Student: What surface of the target does this binder cover?

Tutor: A helix and its neighbouring loops on an IPExxxVDY family protein, where aromatic side chains lie among mostly positive charges.

Student: The target's sequence is: MATRKKITRFSLEIPDDEITYSVFGLVTSEPDYRLSFSLNKKLKINLRRHDPIEITGPDGEKIQFSRFTDLSDHPAEFYTLAGNRTGKRLLSRKYNQVDYLFLKGGTRGSEGFNKLLASLRNLEGITAVFHIKETEINIDSILPH

The starting minibinder, 63 residues long, is: MEQELYDILEEFMEEFENAPKSQKVAIAEKYIERLKELYKKNGYSPAVEDAIEFVEELKEEVQ

Structure prediction before any mutation:
């Protein structure tokens, strides 16, 4: 019998249906260091700079997108903030109006989703917040390894 | 240069957040000076200018 697992798990001990992801697109003119600081204060989390997300462009060049993570309570609760833009390049072209992708993951399910969405919409400098279905982006590309 | 900026900001965040309120202004002033040195070293950078403004805003919030 095949058991479906979330491929982005950092631990192999968690049953497939216990890790959930909530993904948001953030529209803001704030640079990543300001946004990460604001998120830390508002959500009482500890985003820290992590190695950037790297992709290969059409001409073979490497393109890097900023990434901040809070893995302090992984796998129960963890967070990633990723820049969606570098120059003219986009990490997710489907969400070309989005400046950052923000992900909450964990084994606690979607408890507090509406509170999290409201908190994000109340951040100073945030123009819009989109809920993004996890099937609409490559979560593996933004999660820390 | 962007790596050096982010290293400075990461050190700032850790030291500033963990410090007692009575020390936060002095810490912010220390990092403003480090950022100004980075600006001087590398020339014009909108990111470094904004970072200075960011730390100054945080300093004002705590006094």
């Amino acid at each position: 019998m095949a058991t479906r697992k979330k491929i982005t798990r950092f631990s192999l001990e968690i049953p497939d249906d216990e890790i959930t992801y909530s993904v948001f697109g953030l529209v803001t003119s704030e640079p990543d260091y300001r946004l990460s600081f604001s998120l830390n204060k508002k959500l009482k989390i500890n985003l820290r700079r992590h190695d950037p997300i790297e992709i290969t462009g059409p001409d073979g060049e490497k393109i890097q997108f900023s990434r901040f993570t809070d893995l302090s309570d992984h796998p129960a609760e963890f967070y990633t903030l990723a820049g969606n833009r570098t120059g003219k390049r986009l990490l997710s072209r489907k969400y070309n109006q989005v400046d950052y992708l923000f992900l909450k993951g964990g084994t606690r399910g979607s408890e507090g989703f509406n509170k999290l969405l409201a908190s994000l919409r109340n951040l100073e400098g945030i123009t819009a917040v989109f809920h993004i279905k996890e099937t609409e982006i490559n979560i593996d590309s933004i999660l820390p390894h | 240069m962007e790596q050096e900026l982010y290293d400075i900001l990461e050190e700032f965040m850790e030291e500033f957040e963990n410090a007692p309120k009575s020390q936060k202004v002095a810490i912010a002033e220390k990092y403003i000076e480090r950022l100004k040195e980075l600006y001087k070293k590398n020339g014009y950078s909108p990111a470094v200018e904004d970072a200075i403004e960011f730390v100054e805003e945080l300093k004002e919030e705590v006094q």

How do they meet?

Tutor: Binder helices 1 and 3 face the target's Y33 and F37, with its R34 and R49 nearby. All structures and binding changes here are computed, not measured. Each variant makes replacements in the incumbent, the best binder so far, and they carry forward only if it does better.

Student: Does M13→F improve complementarity at the interface?

Tutor: Yes, predicted binding improves, and F13 stays. Both side chains reach from helix 1 to the target's F37, but a ring may fit that aromatic neighbour better. The binder's E14 also gains a salt bridge to target R48.

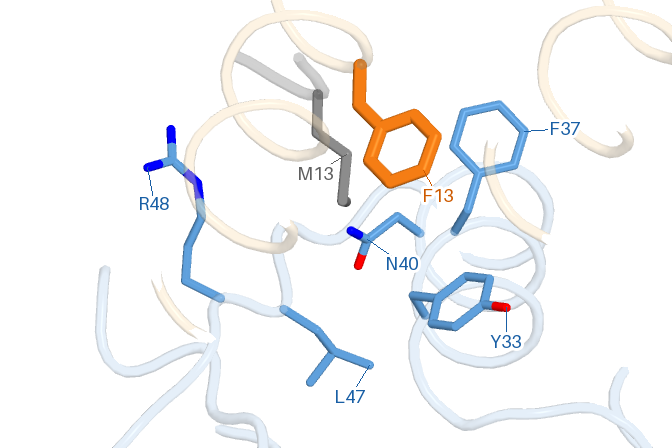
M13→F, with the old side chain gray, the new one orange, and target Y33, F37, N40, L47 and R48 blue. In every panel, a dashed line is a polar contact in that particular model; a bond that most other predictions lack is treated as absent in the text.

Student: How does L9→V + E10→A change affinity?

Tutor: It probably lowers it sharply. In helix 1, L9 rests against target Y33, and E10 hydrogen-bonds to the backbone of target R49. The variant has no reliable placement. Shorter side chains may lose both contacts, but their effects cannot be separated.

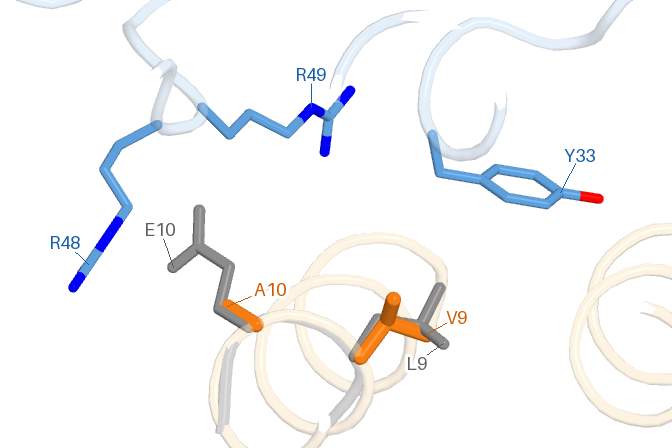
L9→V + E10→A laid onto the earlier design's pose, beside target Y33, R48 and R49.

Student: Is the Q3→D + D50→H variant a weaker or stronger partner?

Tutor: Much weaker, the prediction suggests, with no dependable docking. The binder's Q3 only grazes target R49, whereas D50 on helix 3 hydrogen-bonds to target Y33 and pairs with R34. Losing that carboxylate is the likelier cause.

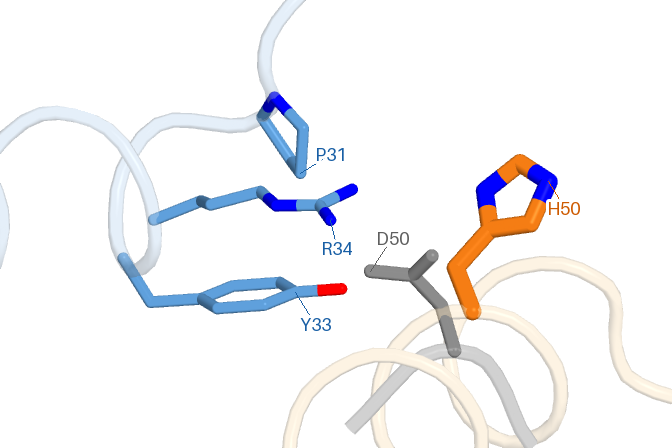
D50→H beside target P31, Y33 and R34.

Student: What happens to binding if we go with F54→V + E57→W?

Tutor: Predicted binding gets far weaker, and the arrangement becomes uncertain. On helix 3, F54 lies against target R34 and F37, while E57 forms a salt bridge with that arginine. Valine offers less surface and tryptophan no charge, so either could hurt.

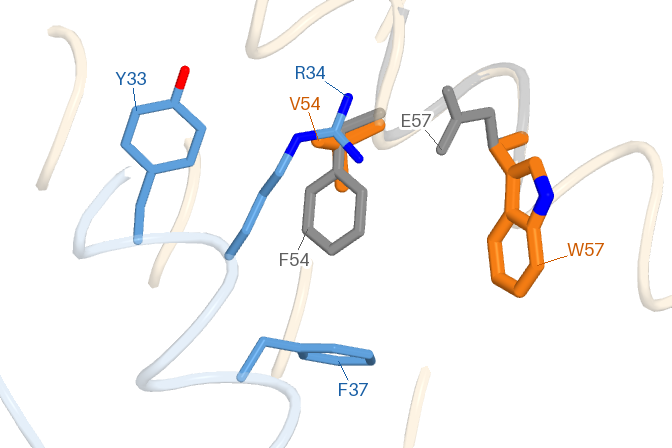
F54→V + E57→W laid onto the earlier design's pose, beside target Y33, R34 and F37.

Student: Is binding lower or higher after D50→E?

Tutor: Far lower in the prediction, with no convincing complex. Glutamate keeps the charge but adds a carbon, suggesting that the bonds to target Y33 and R34 depend on aspartate's shorter reach.

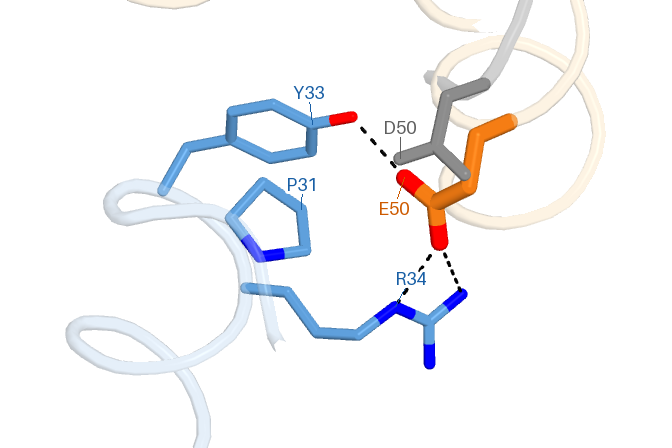
D50→E beside target P31, Y33 and R34.

Student: Does Y6→D + D50→N improve complementarity?

Tutor: No, modelled binding worsens greatly, and placement is unreliable. Y6 on helix 1 hydrogen-bonds to target D32 and nestles against Y33, R49 and F68. Aspartate there might repel D32, while asparagine at binder position 50 removes the charge facing target R34.

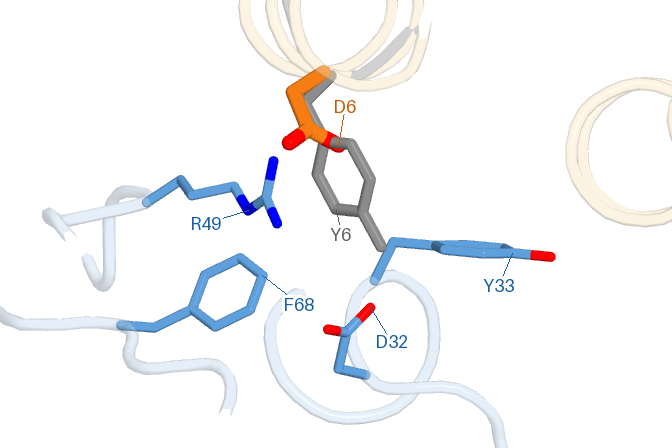
Y6→D laid onto the earlier design's pose, beside target D32, Y33, R49 and F68.

Student: How does E53→Y + F54→E change affinity?

Tutor: It is expected to fall steeply, with no trustworthy pose. The binder's E53 only brushes target R34, so suspicion falls on trading the F54 ring for a charge against target F37.

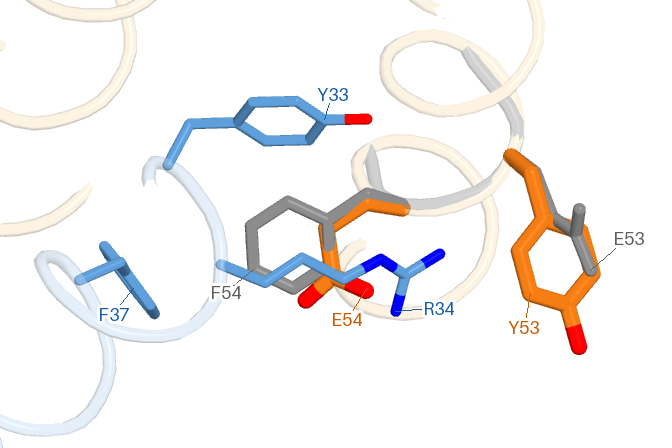
E53→Y + F54→E laid onto the earlier design's pose, beside target Y33, R34 and F37.

Student: Does E10→D + K21→D make a weaker or stronger partner?

Tutor: Stronger, by prediction, and both enter the incumbent. Binder D10 exchanges a hydrogen bond to target R49's backbone for packing and a salt bridge with that residue. Position 21, on helix 2, has no lasting contact either way, so D10 seems the likelier contributor, though it is not isolated. Elsewhere, binder F13 meets target Y33, and binder E17 and E61 pair with target R48 and K41, respectively.

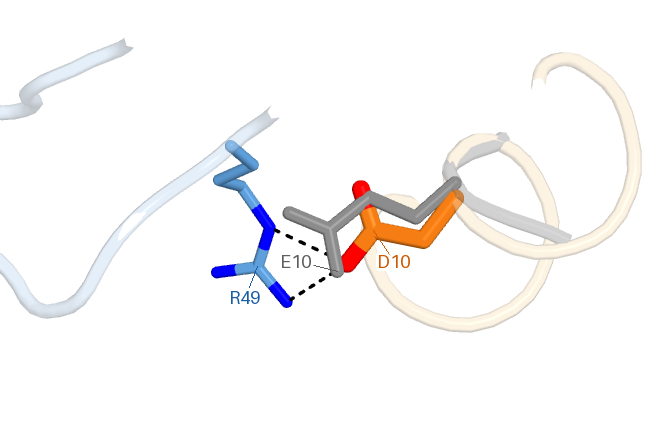
E10→D beside target R49, with the old binder laid onto the new pose.

Student: What happens with E17→F?

Tutor: Computed binding gets much weaker. This helix 1 position still touches target F37, but phenylalanine cannot keep the salt bridge to R48, which may explain the drop. Binder Y6 also loses its hold on target D32 and Y33.

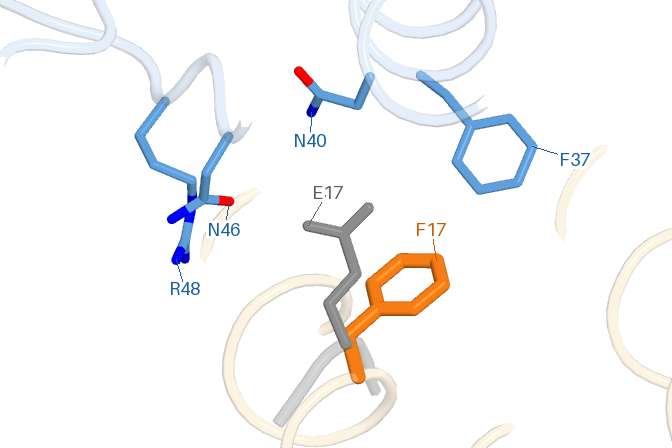
E17→F beside target F37, N40, N46 and R48.

Student: Is binding lower or higher after F16→Y + E17→F + D50→E?

Tutor: Much lower, as modelled, without a credible complex. Binder F16 has no steady contact to lose. The other replacements alter the partners of target R48 and R34, and each has already hurt alone, so this says little about Y16.

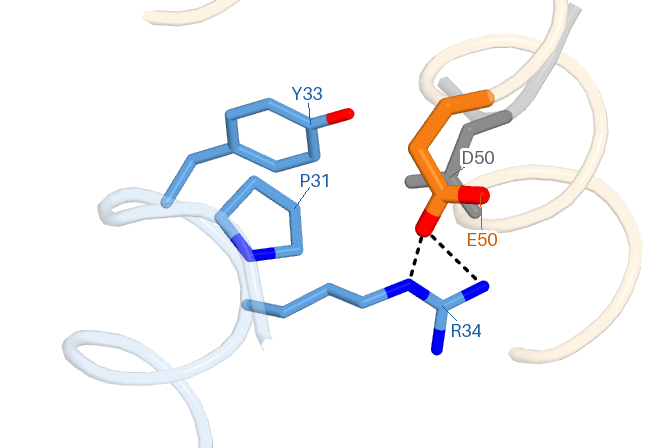
D50→E beside target P31, Y33 and R34.

Student: Does Q3→E + F16→Y + E49→Q improve complementarity?

Tutor: Yes, predicted binding improves, and all three carry forward. On helix 1, E3 turns a glancing touch into a salt bridge with target R49, and Y16 reaches target F37. Binder position 49, on helix 3, still has no stable contact. Binder F13 and E14 also settle against target R48, and binder E17 hydrogen-bonds to target N40. No replacement can take sole credit.

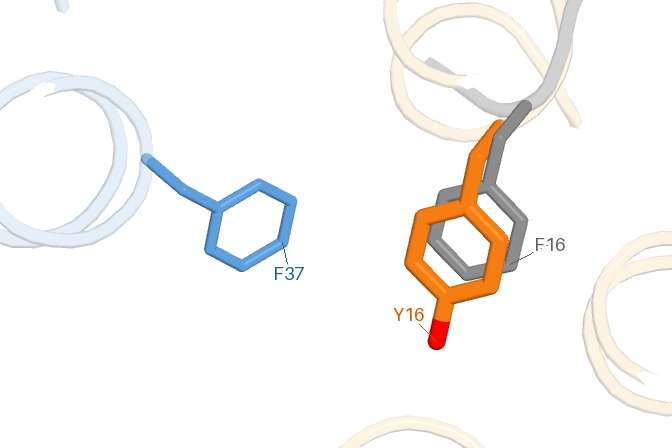
F16→Y beside target F37.

Student: How does D50→E change affinity in this incumbent?

Tutor: It probably lowers it. Binder E50 merely skims target P31 and Y33, giving up the hydrogen bond to Y33 and the salt bridge to R34. A backbone hydrogen bond to target Y33 shifts from binder A47 to A51, and binder F13 and E14 stop packing against target R48. Again, length seems to matter.

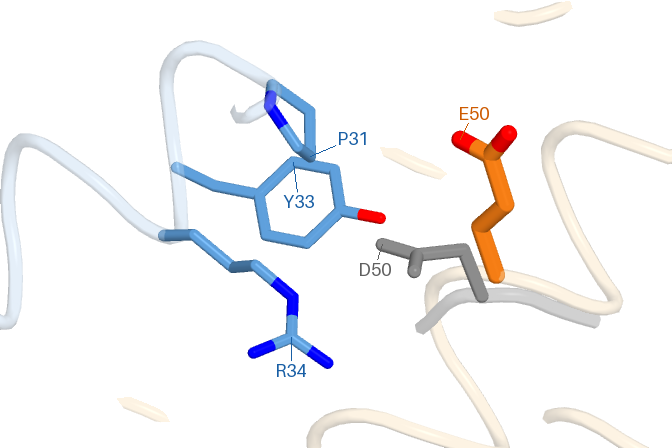
D50→E beside target P31, Y33 and R34.

Student: Is the L5→M variant a weaker or stronger partner?

Tutor: Stronger, the prediction suggests, and it becomes the incumbent. Leucine at this helix 1 position has no persistent contact, while methionine lies against target Y33. Its longer, flexible chain plausibly spans the gap.

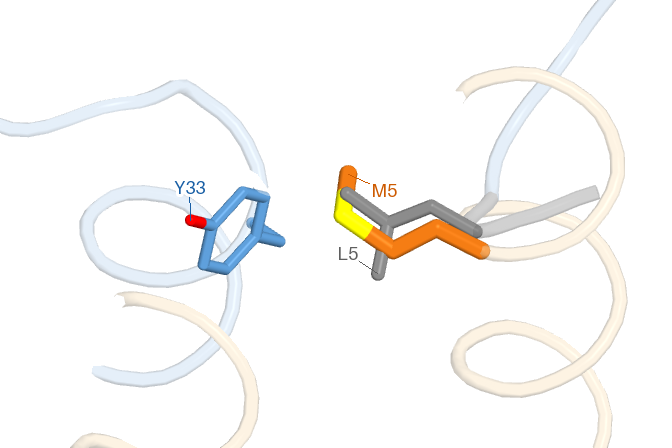
L5→M beside target Y33.

Student: What happens if we go with Y6→F + E17→D + A47→L?

Tutor: Predicted binding weakens drastically, leaving the pose unresolved. Binder F6 lacks the hydroxyl for bonding to target D32, and binder D17 may fall short of target F37, N40 and R48. On helix 3, leucine could crowd target Y33, which A47 only grazes. Any of these could contribute.

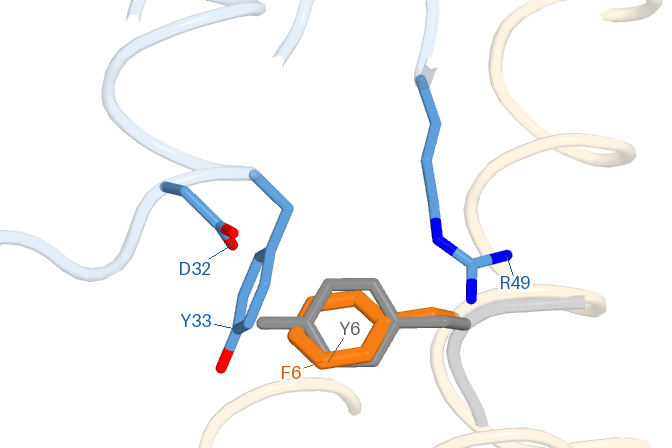
Y6→F laid onto the earlier design's pose, beside target D32, Y33 and R49.

Student: Is binding lower or higher after L9→N + E14→D + L58→N?

Tutor: Far lower, as computed, with no secure placement. Binder L9 and L58 cover target Y33 and F37, respectively, and polar asparagines probably suit those rings poorly. Shortening binder E14 may also strain its salt bridge to target R48.

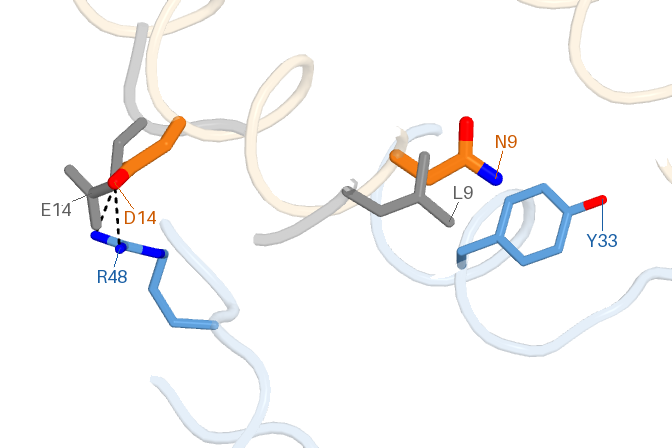
L9→N + E14→D beside target Y33 and R48.

Student: Does A28→V improve complementarity?

Tutor: No, predicted binding worsens. Neither side chain at this helix 2 position steadily touches the target, so direct contacts do not explain it. Binder F13, E14 and E17 lose packing against target S36, R48 and F37, respectively, perhaps because the added bulk shifts the helices.

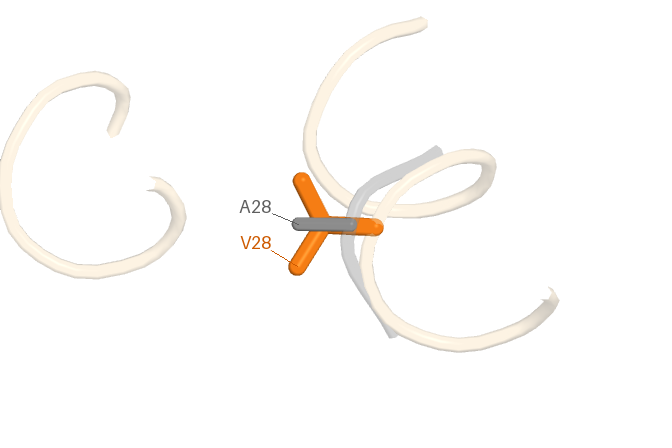
A28→V, with no target residue close enough to draw.

Student: How does Y6→R change affinity?

Tutor: It probably lowers it greatly. Arginine gives up tyrosine's contacts with target D32 and Y33 and lies against target R49, where like charges presumably repel. Binder D7 loses its salt bridge to that arginine, and binder F13 loses contact with target S36 and R48.

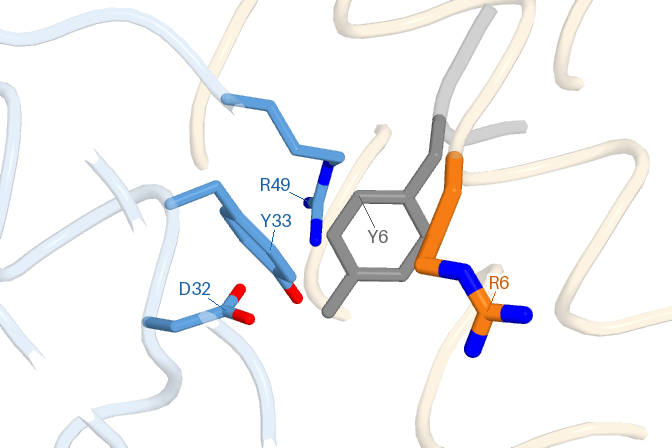
Y6→R beside target D32, Y33 and R49.

Student: Which design comes out best overall?

Tutor: The one carrying Q3→E + L5→M + E10→D + M13→F + F16→Y + K21→D + E49→Q. Its predicted binding is far better than the starting design's, and its interface is modelled with confidence.

Its sequence is: MEEEMYDILDEFFEEYENAPDSQKVAIAEKYIERLKELYKKNGYSPAVQDAIEFVEELKEEVQ

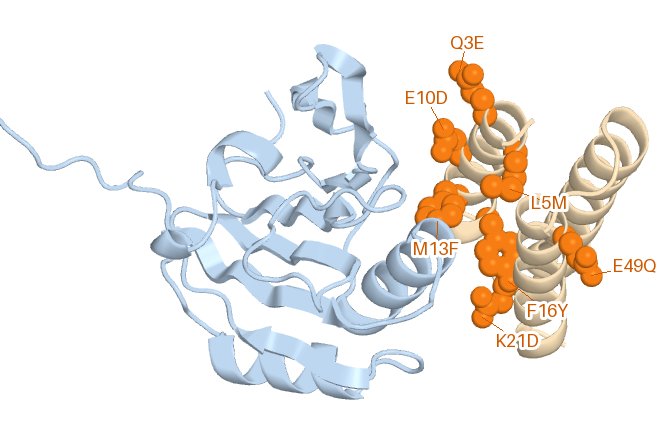
The final complex, with the target pale blue, the binder pale orange, and side chains that differ from the start as orange spheres.

Student: What does this target want from a binder?

Tutor: The predictions favor nonpolar and aromatic cover for its rings: binder M5, L9 and A51 on target Y33, binder Y16 and L58 on target F37, and binder F13 and F54 on both.

Around that core, they favor acids facing the positive charges: binder D7 and D10 for target R49, E14 and E17 for target R48, D50 and E57 for target R34, and E61 for target K41.

Single replacements give the clearest support for methionine at binder position 5, tyrosine at 6, phenylalanine at 13, glutamate at 17 and aspartate at 50. The predictions argue against lengthening binder D50, putting a positive charge beside target R49, trading binder E17 for a ring, or enlarging binder A28. Smaller or more polar core residues also look unfavorable, though that evidence comes only from combined replacements.